User: The site on this target, the outer membrane protein assembly factor BamE from a Polaromonas bacterium, features a proline in a loop. How does a nanobody meet it?

Target sequence: MIKRFDLAKVAVAAVTLLALQGCVSQPVSQGLTDDGQATEIIFPDIQKDATLKEGTFVNRTNLRQIAPDMTKNQVHNLLGVPHFREGMGESVREWDYIFNFRNAADSAYSTCQYKVLFDKDLKTRNFYWLPASCAAALNSPVN

Starting nanobody: EVQLVESGGGLVQAGGSLRLSCVASGIDSFLFPAAWYRQPPGNERDWVATIWGDRTSYADSVKGRFTVSRDNAKNTLYLQMNSLEPEDTATYYCWDQAYQIWGQGTLVTVSS

A model of the two together, with the target as the first chain:
């Protein structure tokens, strides 16, 4: 955490240069690095920022195939387009999804957000859930 | 319960070799992507290598020196590390995508 102070000054300068370019989508998380890490992971607001507020009932077999070093096309083929406006664009390195998981034999389900971070070469590097406990949704042996 | 246990870490001279193992219990096999990450002292966890099916891929910093492999009969993921450098010093973690779990880590220290 602390060792990123000096890079924050560089990031502020870069943001200043982009402020004059008109309608530029801002990343949701802060301090996204060339390595596909972030100083602070922030999830977008479903009600404010989602393009698909209801999310999807993601195919668990497909989700289990997500791995580091995948291209955007490979992620798209498995999970579809990201579910938030900030994920649109050829050079975007942060994709967020809304995934629903059925809890039992009844119609109840849990809603989770899933974030994929890409490095500067647009390869996957890191993955996050909101809440973090949603990672356990894949801990079932059946799909 | 699903569990990953890394082993094989230790102190090694620069230029040396180590083989790390990650034994999985509570799962049938590494059928889905699995990976090695490492956390150098005082730094974030970095991706090292991925194996999925017959495909492997590596971070640029380890390419040509490290090899990831698996033995499905033993439910074990391996990382063969050759030509070790002091910069490879880190705690190494295996990770399984299907169950979204990490091992506890094994420390590798490379002395100059």
């Amino acid at each position: 955490m602390i060792k990123r102070f000096d890079l924050a000054k560089v990031a502020v300068a870069a943001v200043t240069l982009l402020a004059l370019q008109g309608c530029v989508s801002q990343p949701v998380s802060q301090g996204l690095t060339d390595d596909g890490q972030a100083t602070e992971i922030i999830f977008p607001d479903i009600q404010k920022d989602a393009t698909l507020k209801e999310g999807t009932f993601v195919n668990r077999t497909n989700l289990r195939q997500i791995a580091p070093d995948m291209t955007k096309n490979q992620v798209h083929n498995l999970l579809g387009v990201p579910h938030f406006r900030e994920g649109m664009g050829e050079s975007v390195r942060e994709w967020d999804y809304i995934f629903n998981f059925r809890n039992a034999a009844d119609s109840a389900y849990s809603t989770c957000q899933y974030k994929v971070l890409f490095d500067k070469d647009l390869k996957t590097r890191n993955f996050y859930w909101l809440p973090a406990s949603c990672a356990a949704a894949l801990n079932s042996p059946v799909n | 319960e699903v569990q990953l246990v890394e082993s094989g870490g230790g102190l090694v001279q620069a230029g040396g070799s180590l083989r790390l193992s990650c034994v999985a219990s509570g799962i049938d096999s590494f059928l889905f992507p699995a990976a090695w990450y490492r956390q150098p002292p005082g730094n974030e966890r970095d991706w090292v290598a991925t194996i999925w099916g017959d495909r492997t891929s590596y971070a640029d910093s380890v390419k040509g020196r490290f090899t990831v492999s698996r033995d499905n009969a033993k439910n074990t993921l391996y990382l063969q590390m050759n030509s070790l450098e002091p910069e490879d010093t880190a705690t190494y973690y295996c990770w399984d995508q299907a169950y979204q779990i990490w091992g506890q880590g094994t420390l590798v220290t490379v002395s100059s």

Expert: That proline, Pro68, lies against the binder's Ala35, Tyr37, Trp47 and Trp95. Numbering runs sequentially along each chain, without an antibody scheme. All structures and shifts in binding here are computed, not measured.

User: Each step alters the best design so far. Up, down or flat: how do binder changes Phe32 to Glu and Gln97 to Arg affect binding?

Expert: Sharply down, in the prediction. Phe32 in CDR1 rests on the target's Arg64 and Gln65, while Gln97 in CDR3 hydrogen bonds to the target backbone at Leu63 and Ile66. With both replaced, no reliable complex emerges, and neither change can be blamed alone.

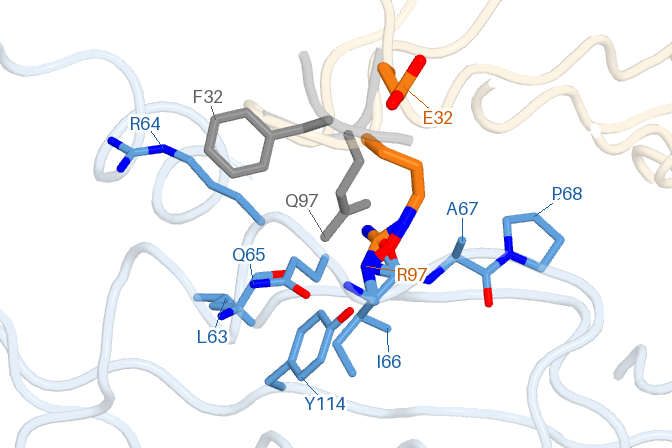
Gln97 to Arg and Phe32 to Glu near target Leu63 to Pro68, with old side chains gray, new ones orange and target residues blue. Dashes in these pictures mark polar contacts in a single prediction; the discussion ignores those that don't recur across predictions.

User: Do Asp28 to Thr and Tyr99 to Gly make it a weaker binder?

Expert: No, a much stronger one is predicted, and both carry forward. In CDR1, Asp28 has no lasting contact and Thr28 only grazes target Val142. In CDR3, Gly99 gives up the tyrosine's packing on target Asn139. Elsewhere, binder Thr50 gains a hydrogen bond to the target's Pro68 backbone, Trp95 reaches target Ala67 and Phe32 reaches Val142, while Gln97 loses target Ile66. The binder may be settling differently, but the credit cannot be divided.

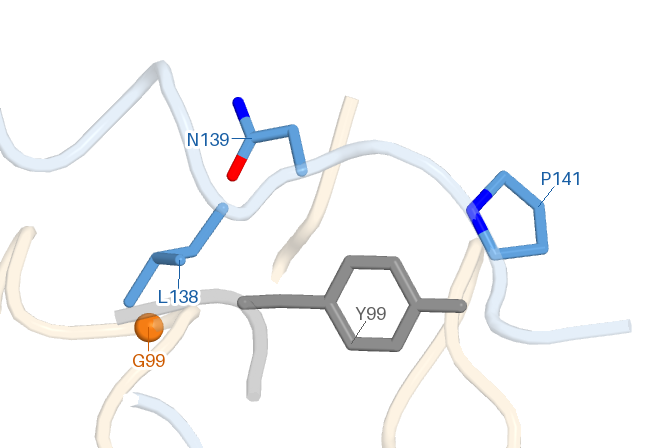
Tyr99 to Gly beside target Leu138, Asn139 and Pro141.

User: Up, down or flat after Ile27 to Val with Ser57 to Asp?

Expert: Far down, as modelled. Ile27 in CDR1 makes no regular contact, but Ser57 in CDR2 hydrogen bonds to target Asp69. The variant cannot be placed with confidence. Repulsion between the aspartates is plausible, though this pair does not isolate it.

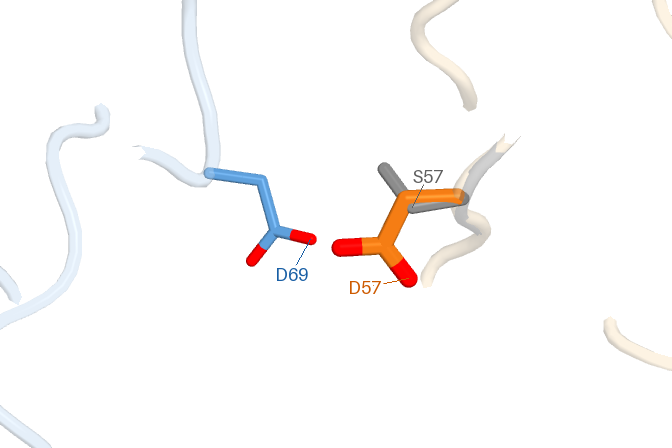
Ser57 to Asp near target Asp69, overlaid on the earlier pose.

User: What is your best estimate: does Pro33 to Ala strengthen, weaken or preserve binding?

Expert: Weakens it greatly, by this estimate. Pro33 in CDR1 sits against target Gln65 and Ala67, and the alanine version has no dependable bound position. Proline's ring probably supplies both contact surface and loop stiffness.

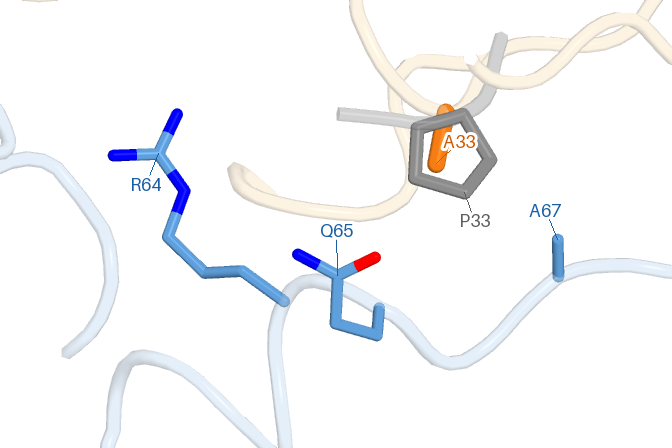
Pro33 to Ala near target Arg64, Gln65 and Ala67, overlaid on the earlier pose.

User: Is complex formation favoured or disfavoured by Thr50 to Ala with Ala98 to Tyr?

Expert: Strongly disfavoured, in the model. Ala50 in CDR2 touches target Pro68 but has no hydroxyl to bond with its backbone. In CDR3, Ala98 fits against target Arg64 and Leu138, whereas the bulky tyrosine lies on Asn139 instead. Binder Asp46 also ends up near the like-charged target Asp35. Either change could be responsible.

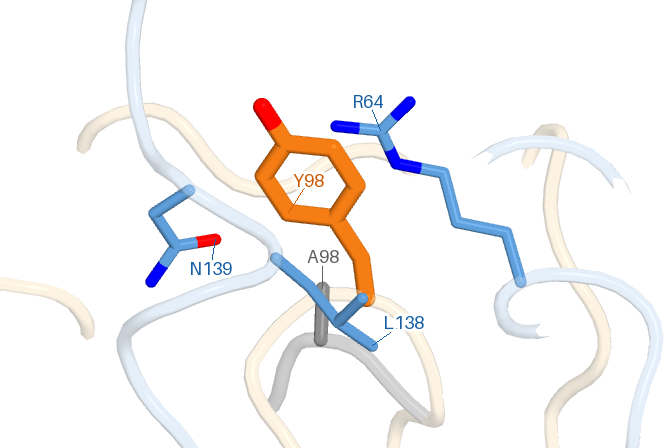
Ala98 to Tyr with target Arg64, Leu138 and Asn139.

User: Does Trp95 to Tyr send binding up, down or nowhere?

Expert: Steeply down, by prediction. Trp95 in CDR3 covers target Ala67, Pro68 and Phe127, and with tyrosine no convincing complex forms. A smaller, more polar ring may be unable to span that nonpolar patch.

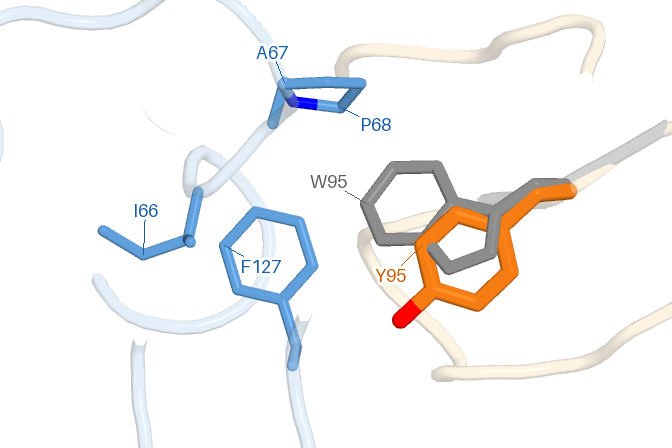
Trp95 to Tyr near target Ala67, Pro68 and Phe127, overlaid on the earlier pose.

User: Does Trp95 to Asn weaken the binder?

Expert: Yes, it is predicted to be much weaker. Asn95 keeps none of the tryptophan's contacts. Binder Gln97 shifts onto target Ala67 and Pro68, abandoning Arg64 and its hydrogen bond to Tyr114. Both replacements suggest that this patch needs a broad hydrophobic ring.

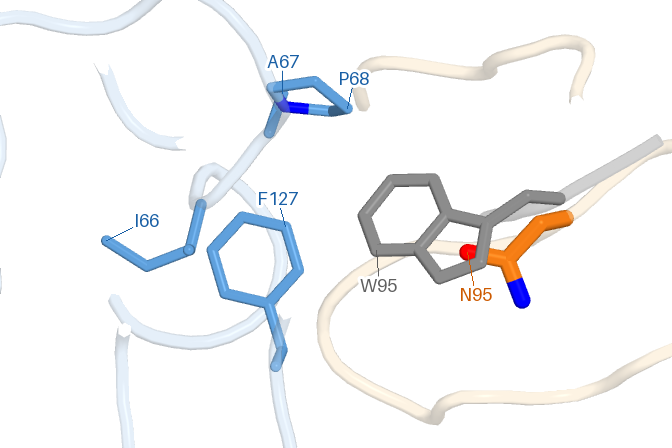
Trp95 to Asn with target Ala67, Pro68 and Phe127.

User: Up, down or flat for Gly26 to Ala with Phe32 to Glu?

Expert: Down a long way, as computed. CDR1 position 26 has no stable target contact either way. Phe32 leans on target Arg64 and Val142, while Glu32 merely brushes Arg64 despite their opposite charges. Lost ring packing is a likely cause, although replacing glycine could also strain the loop.

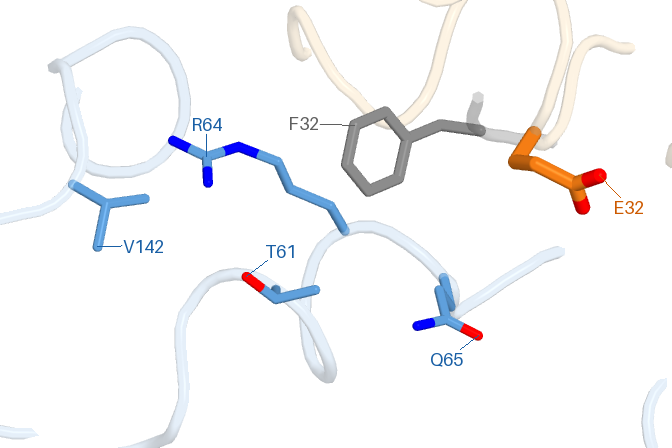
Phe32 to Glu with target Thr61, Arg64, Gln65 and Val142.

User: Would you expect Ala34 to Met with Gln97 to Ser to strengthen, weaken or preserve binding?

Expert: To weaken it severely. Ala34 in CDR1 does not engage the target, but Gln97 lies against target Arg64, Tyr114 and Leu138 and hydrogen bonds to Tyr114. The variant has no trustworthy placement. Serine may be too short, or methionine may crowd the binder's own fold.

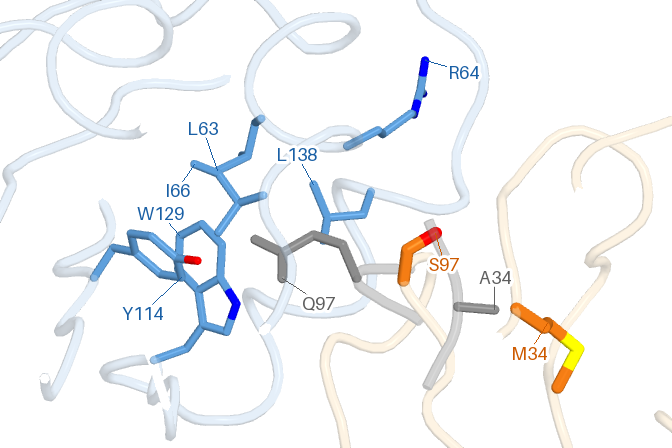
Gln97 to Ser and Ala34 to Met, with target Arg64, Tyr114 and Leu138.

User: Does Thr50 to Ile favour or disfavour the complex?

Expert: It heavily disfavours the predicted complex, which loses any well-defined arrangement. Isoleucine is branched like threonine but larger, and lacks the hydroxyl that bonds to the target's Pro68 backbone. Either difference could matter.

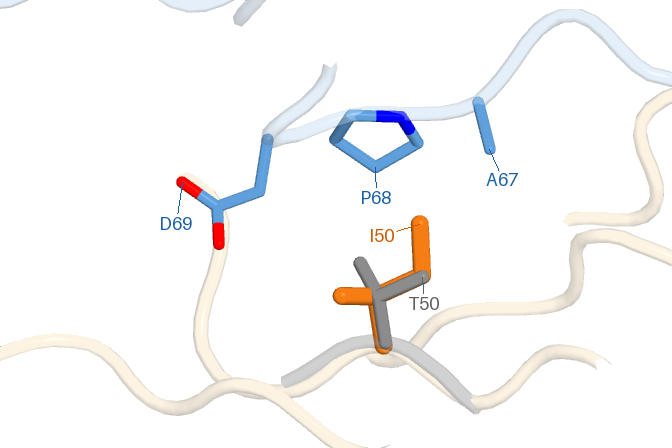
Thr50 to Ile near target Ala67, Pro68 and Asp69, overlaid on the earlier pose.

User: How does Phe32 to Tyr affect binding: up, down or flat?

Expert: About flat in the prediction, so phenylalanine stays. Tyrosine keeps the packing on target Arg64 and trades Val142 for Gln65, while binder Ala98 loses target Leu138. The shared aromatic ring seems to do the work, with no evident benefit from the hydroxyl.

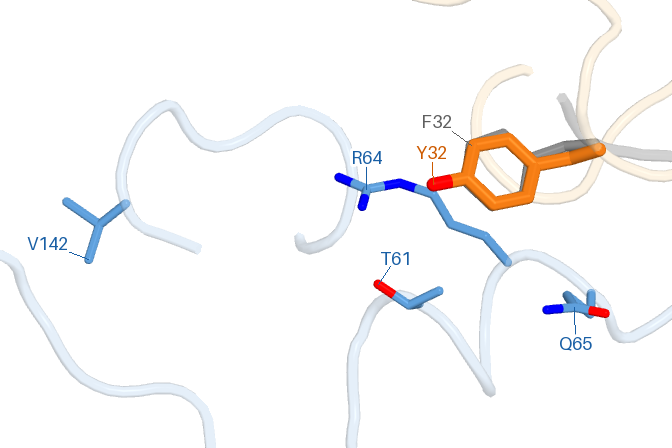
Phe32 to Tyr with target Thr61, Arg64, Gln65 and Val142.

User: Is the binder weaker with Phe32 to Glu and Pro33 to Arg?

Expert: Yes, far weaker by prediction. The rings that meet target Arg64, Val142, Gln65 and Ala67 give way to flexible, charged side chains, and no credible complex results. Every variant with Glu32 so far fares badly, but always alongside another change.

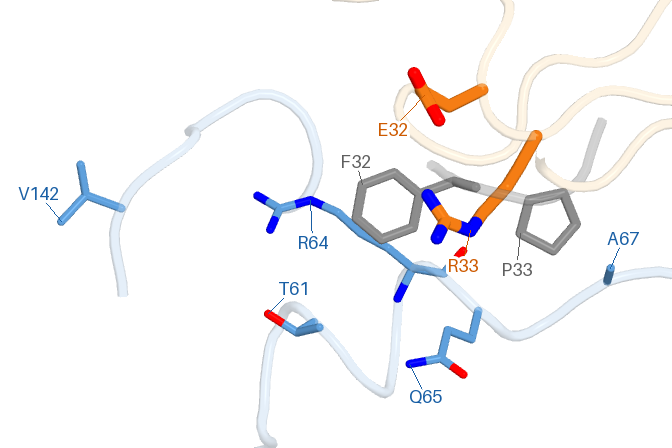
Pro33 to Arg and Phe32 to Glu with target Arg64, Gln65, Ala67 and Val142.

User: Binding after Arg55 to Glu: up, down or flat?

Expert: Down, as modelled. Arg55 in CDR2 just skims target Gln74, Glu55 holds no contact, and binder Phe32 loses target Val142. These small differences hardly explain the drop, though added negative charge might be unwelcome near target Asp69.

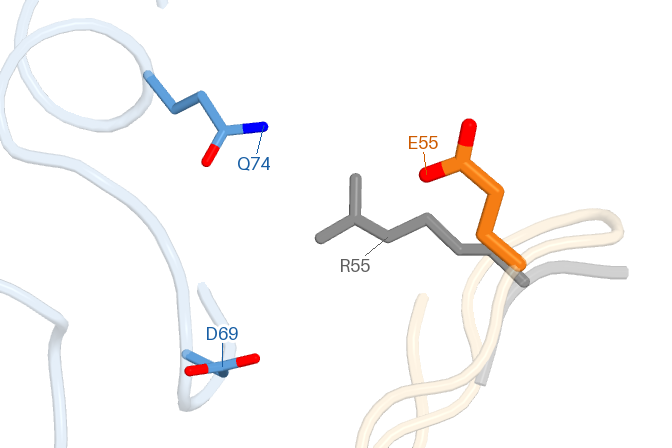
Arg55 to Glu with target Asp69 and Gln74.

User: By your estimate, does Ala98 to Gln strengthen, weaken or preserve binding?

Expert: Weakens it, by this estimate. Glutamine still touches target Leu138 and adds hydrogen bonds to that residue's backbone and to Asn139, but gives up alanine's contact with Arg64. Together with the tyrosine variant, this suggests that a small, snug side chain is worth more here than extra polar bonds.

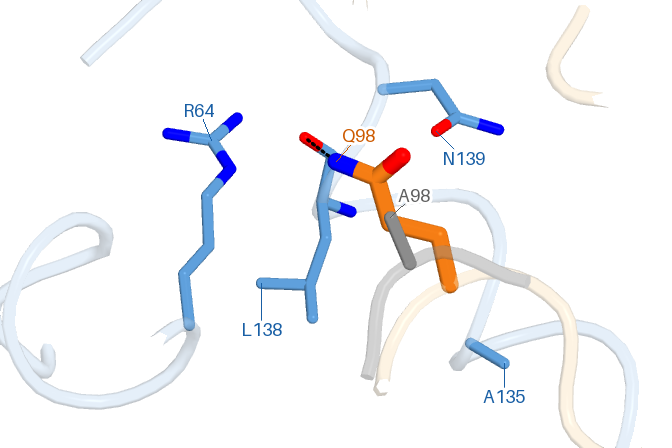
Ala98 to Gln with target Arg64, Leu138 and Asn139.

User: Is complex formation favoured or disfavoured by Ile27 to Tyr?

Expert: Favoured, in the prediction, and Tyr27 joins the best design so far. Where isoleucine has no consistent contact, tyrosine lies on target Ser140 and Pro141. Binder Glu1 also meets target Asn139, though Phe32 loses Val142. Aromatic rings stack well on proline, so the gain probably comes from extending the interface onto this loop.

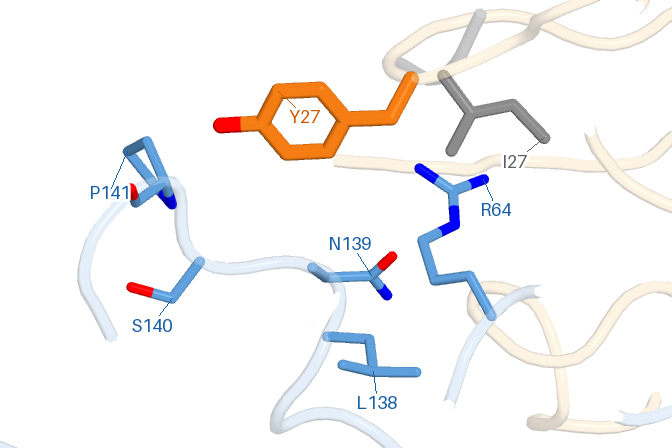
Ile27 to Tyr with target Asn139, Ser140 and Pro141.

User: Up, down or flat: what does Thr50 to Asp do?

Expert: Predicted binding goes far down, with no secure placement on the target. Threonine's hydroxyl can donate a hydrogen bond to the backbone oxygen of target Pro68, which a charged aspartate cannot. Alanine and isoleucine cannot either, so the missing donor fits all three variants.

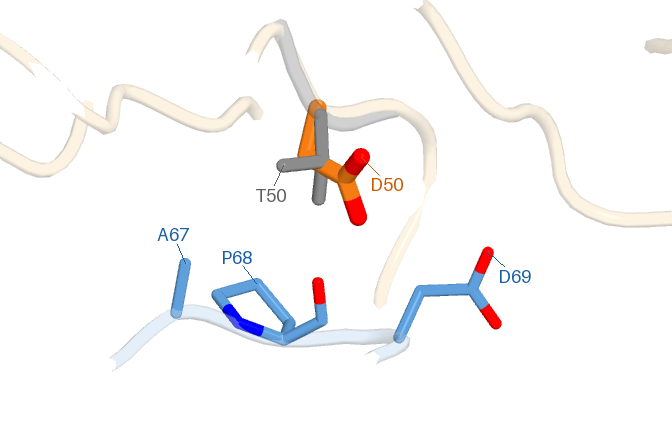
Thr50 to Asp near target Ala67, Pro68 and Asp69, overlaid on the earlier pose.

User: Do Ser57 to Asn and Gln100 to Phe make a weaker binder?

Expert: Yes, a much weaker one in the model. Asn57 keeps the hydrogen bond to target Asp69. In CDR3, Phe100 swaps glutamine's bond to the target's Phe127 backbone for packing on Ala132 and Ala135. Binder Val2 and Gln97 also lose their bonds to target Asn139 and Leu63. Position 100 is the likelier cause, but it is not isolated.

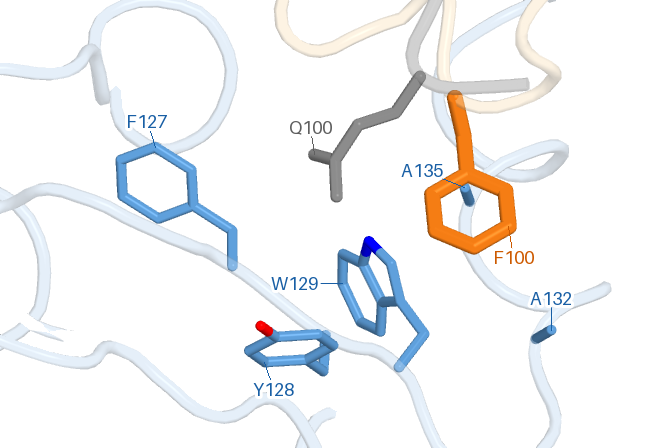
Gln100 to Phe with target Phe127, Trp129, Ala132 and Ala135.

User: Which design comes out best overall?

Expert: The one carrying Ile27 to Tyr, Asp28 to Thr and Tyr99 to Gly. It has a confidently modelled interface and is predicted to bind far better than the start.

Final nanobody: EVQLVESGGGLVQAGGSLRLSCVASGYTSFLFPAAWYRQPPGNERDWVATIWGDRTSYADSVKGRFTVSRDNAKNTLYLQMNSLEPEDTATYYCWDQAGQIWGQGTLVTVSS

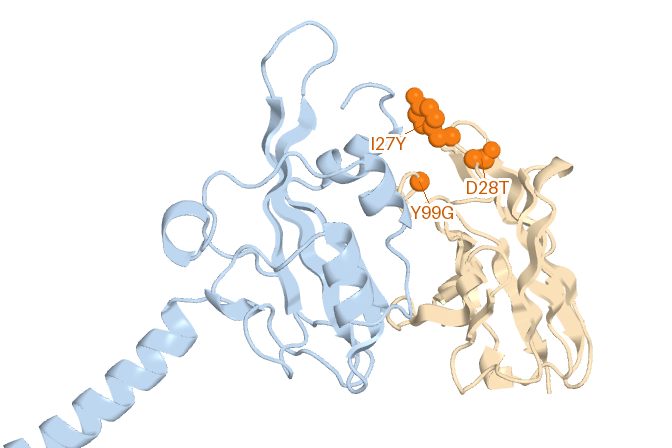
The whole final complex, with the target pale blue, the binder pale orange and side chains that differ from the start as orange spheres.

User: What does this target want from a binder?

Expert: The predictions favour tryptophan at binder position 95 over target Ala67, Pro68 and Phe127, with Thr50 bonding to the Pro68 backbone. Binder Tyr37 and Trp47 flank that proline, though neither is varied here. The target helix carrying Arg64 and Gln65 suits an aromatic ring at binder position 32 and proline at 33, while the target's Ser140 and Pro141 suit tyrosine at 27.

In CDR3, they favour a small residue at 98 and, on evidence from paired changes, glycine at 99 and hydrogen-bonding glutamines at 97 and 100. Binder position 57 appears to suit a neutral partner for target Asp69.

They argue against shrinking Trp95, replacing Pro33, removing the Thr50 hydroxyl or enlarging Ala98, and against acidic side chains at binder positions 50 and 55, and probably at 32 and 57.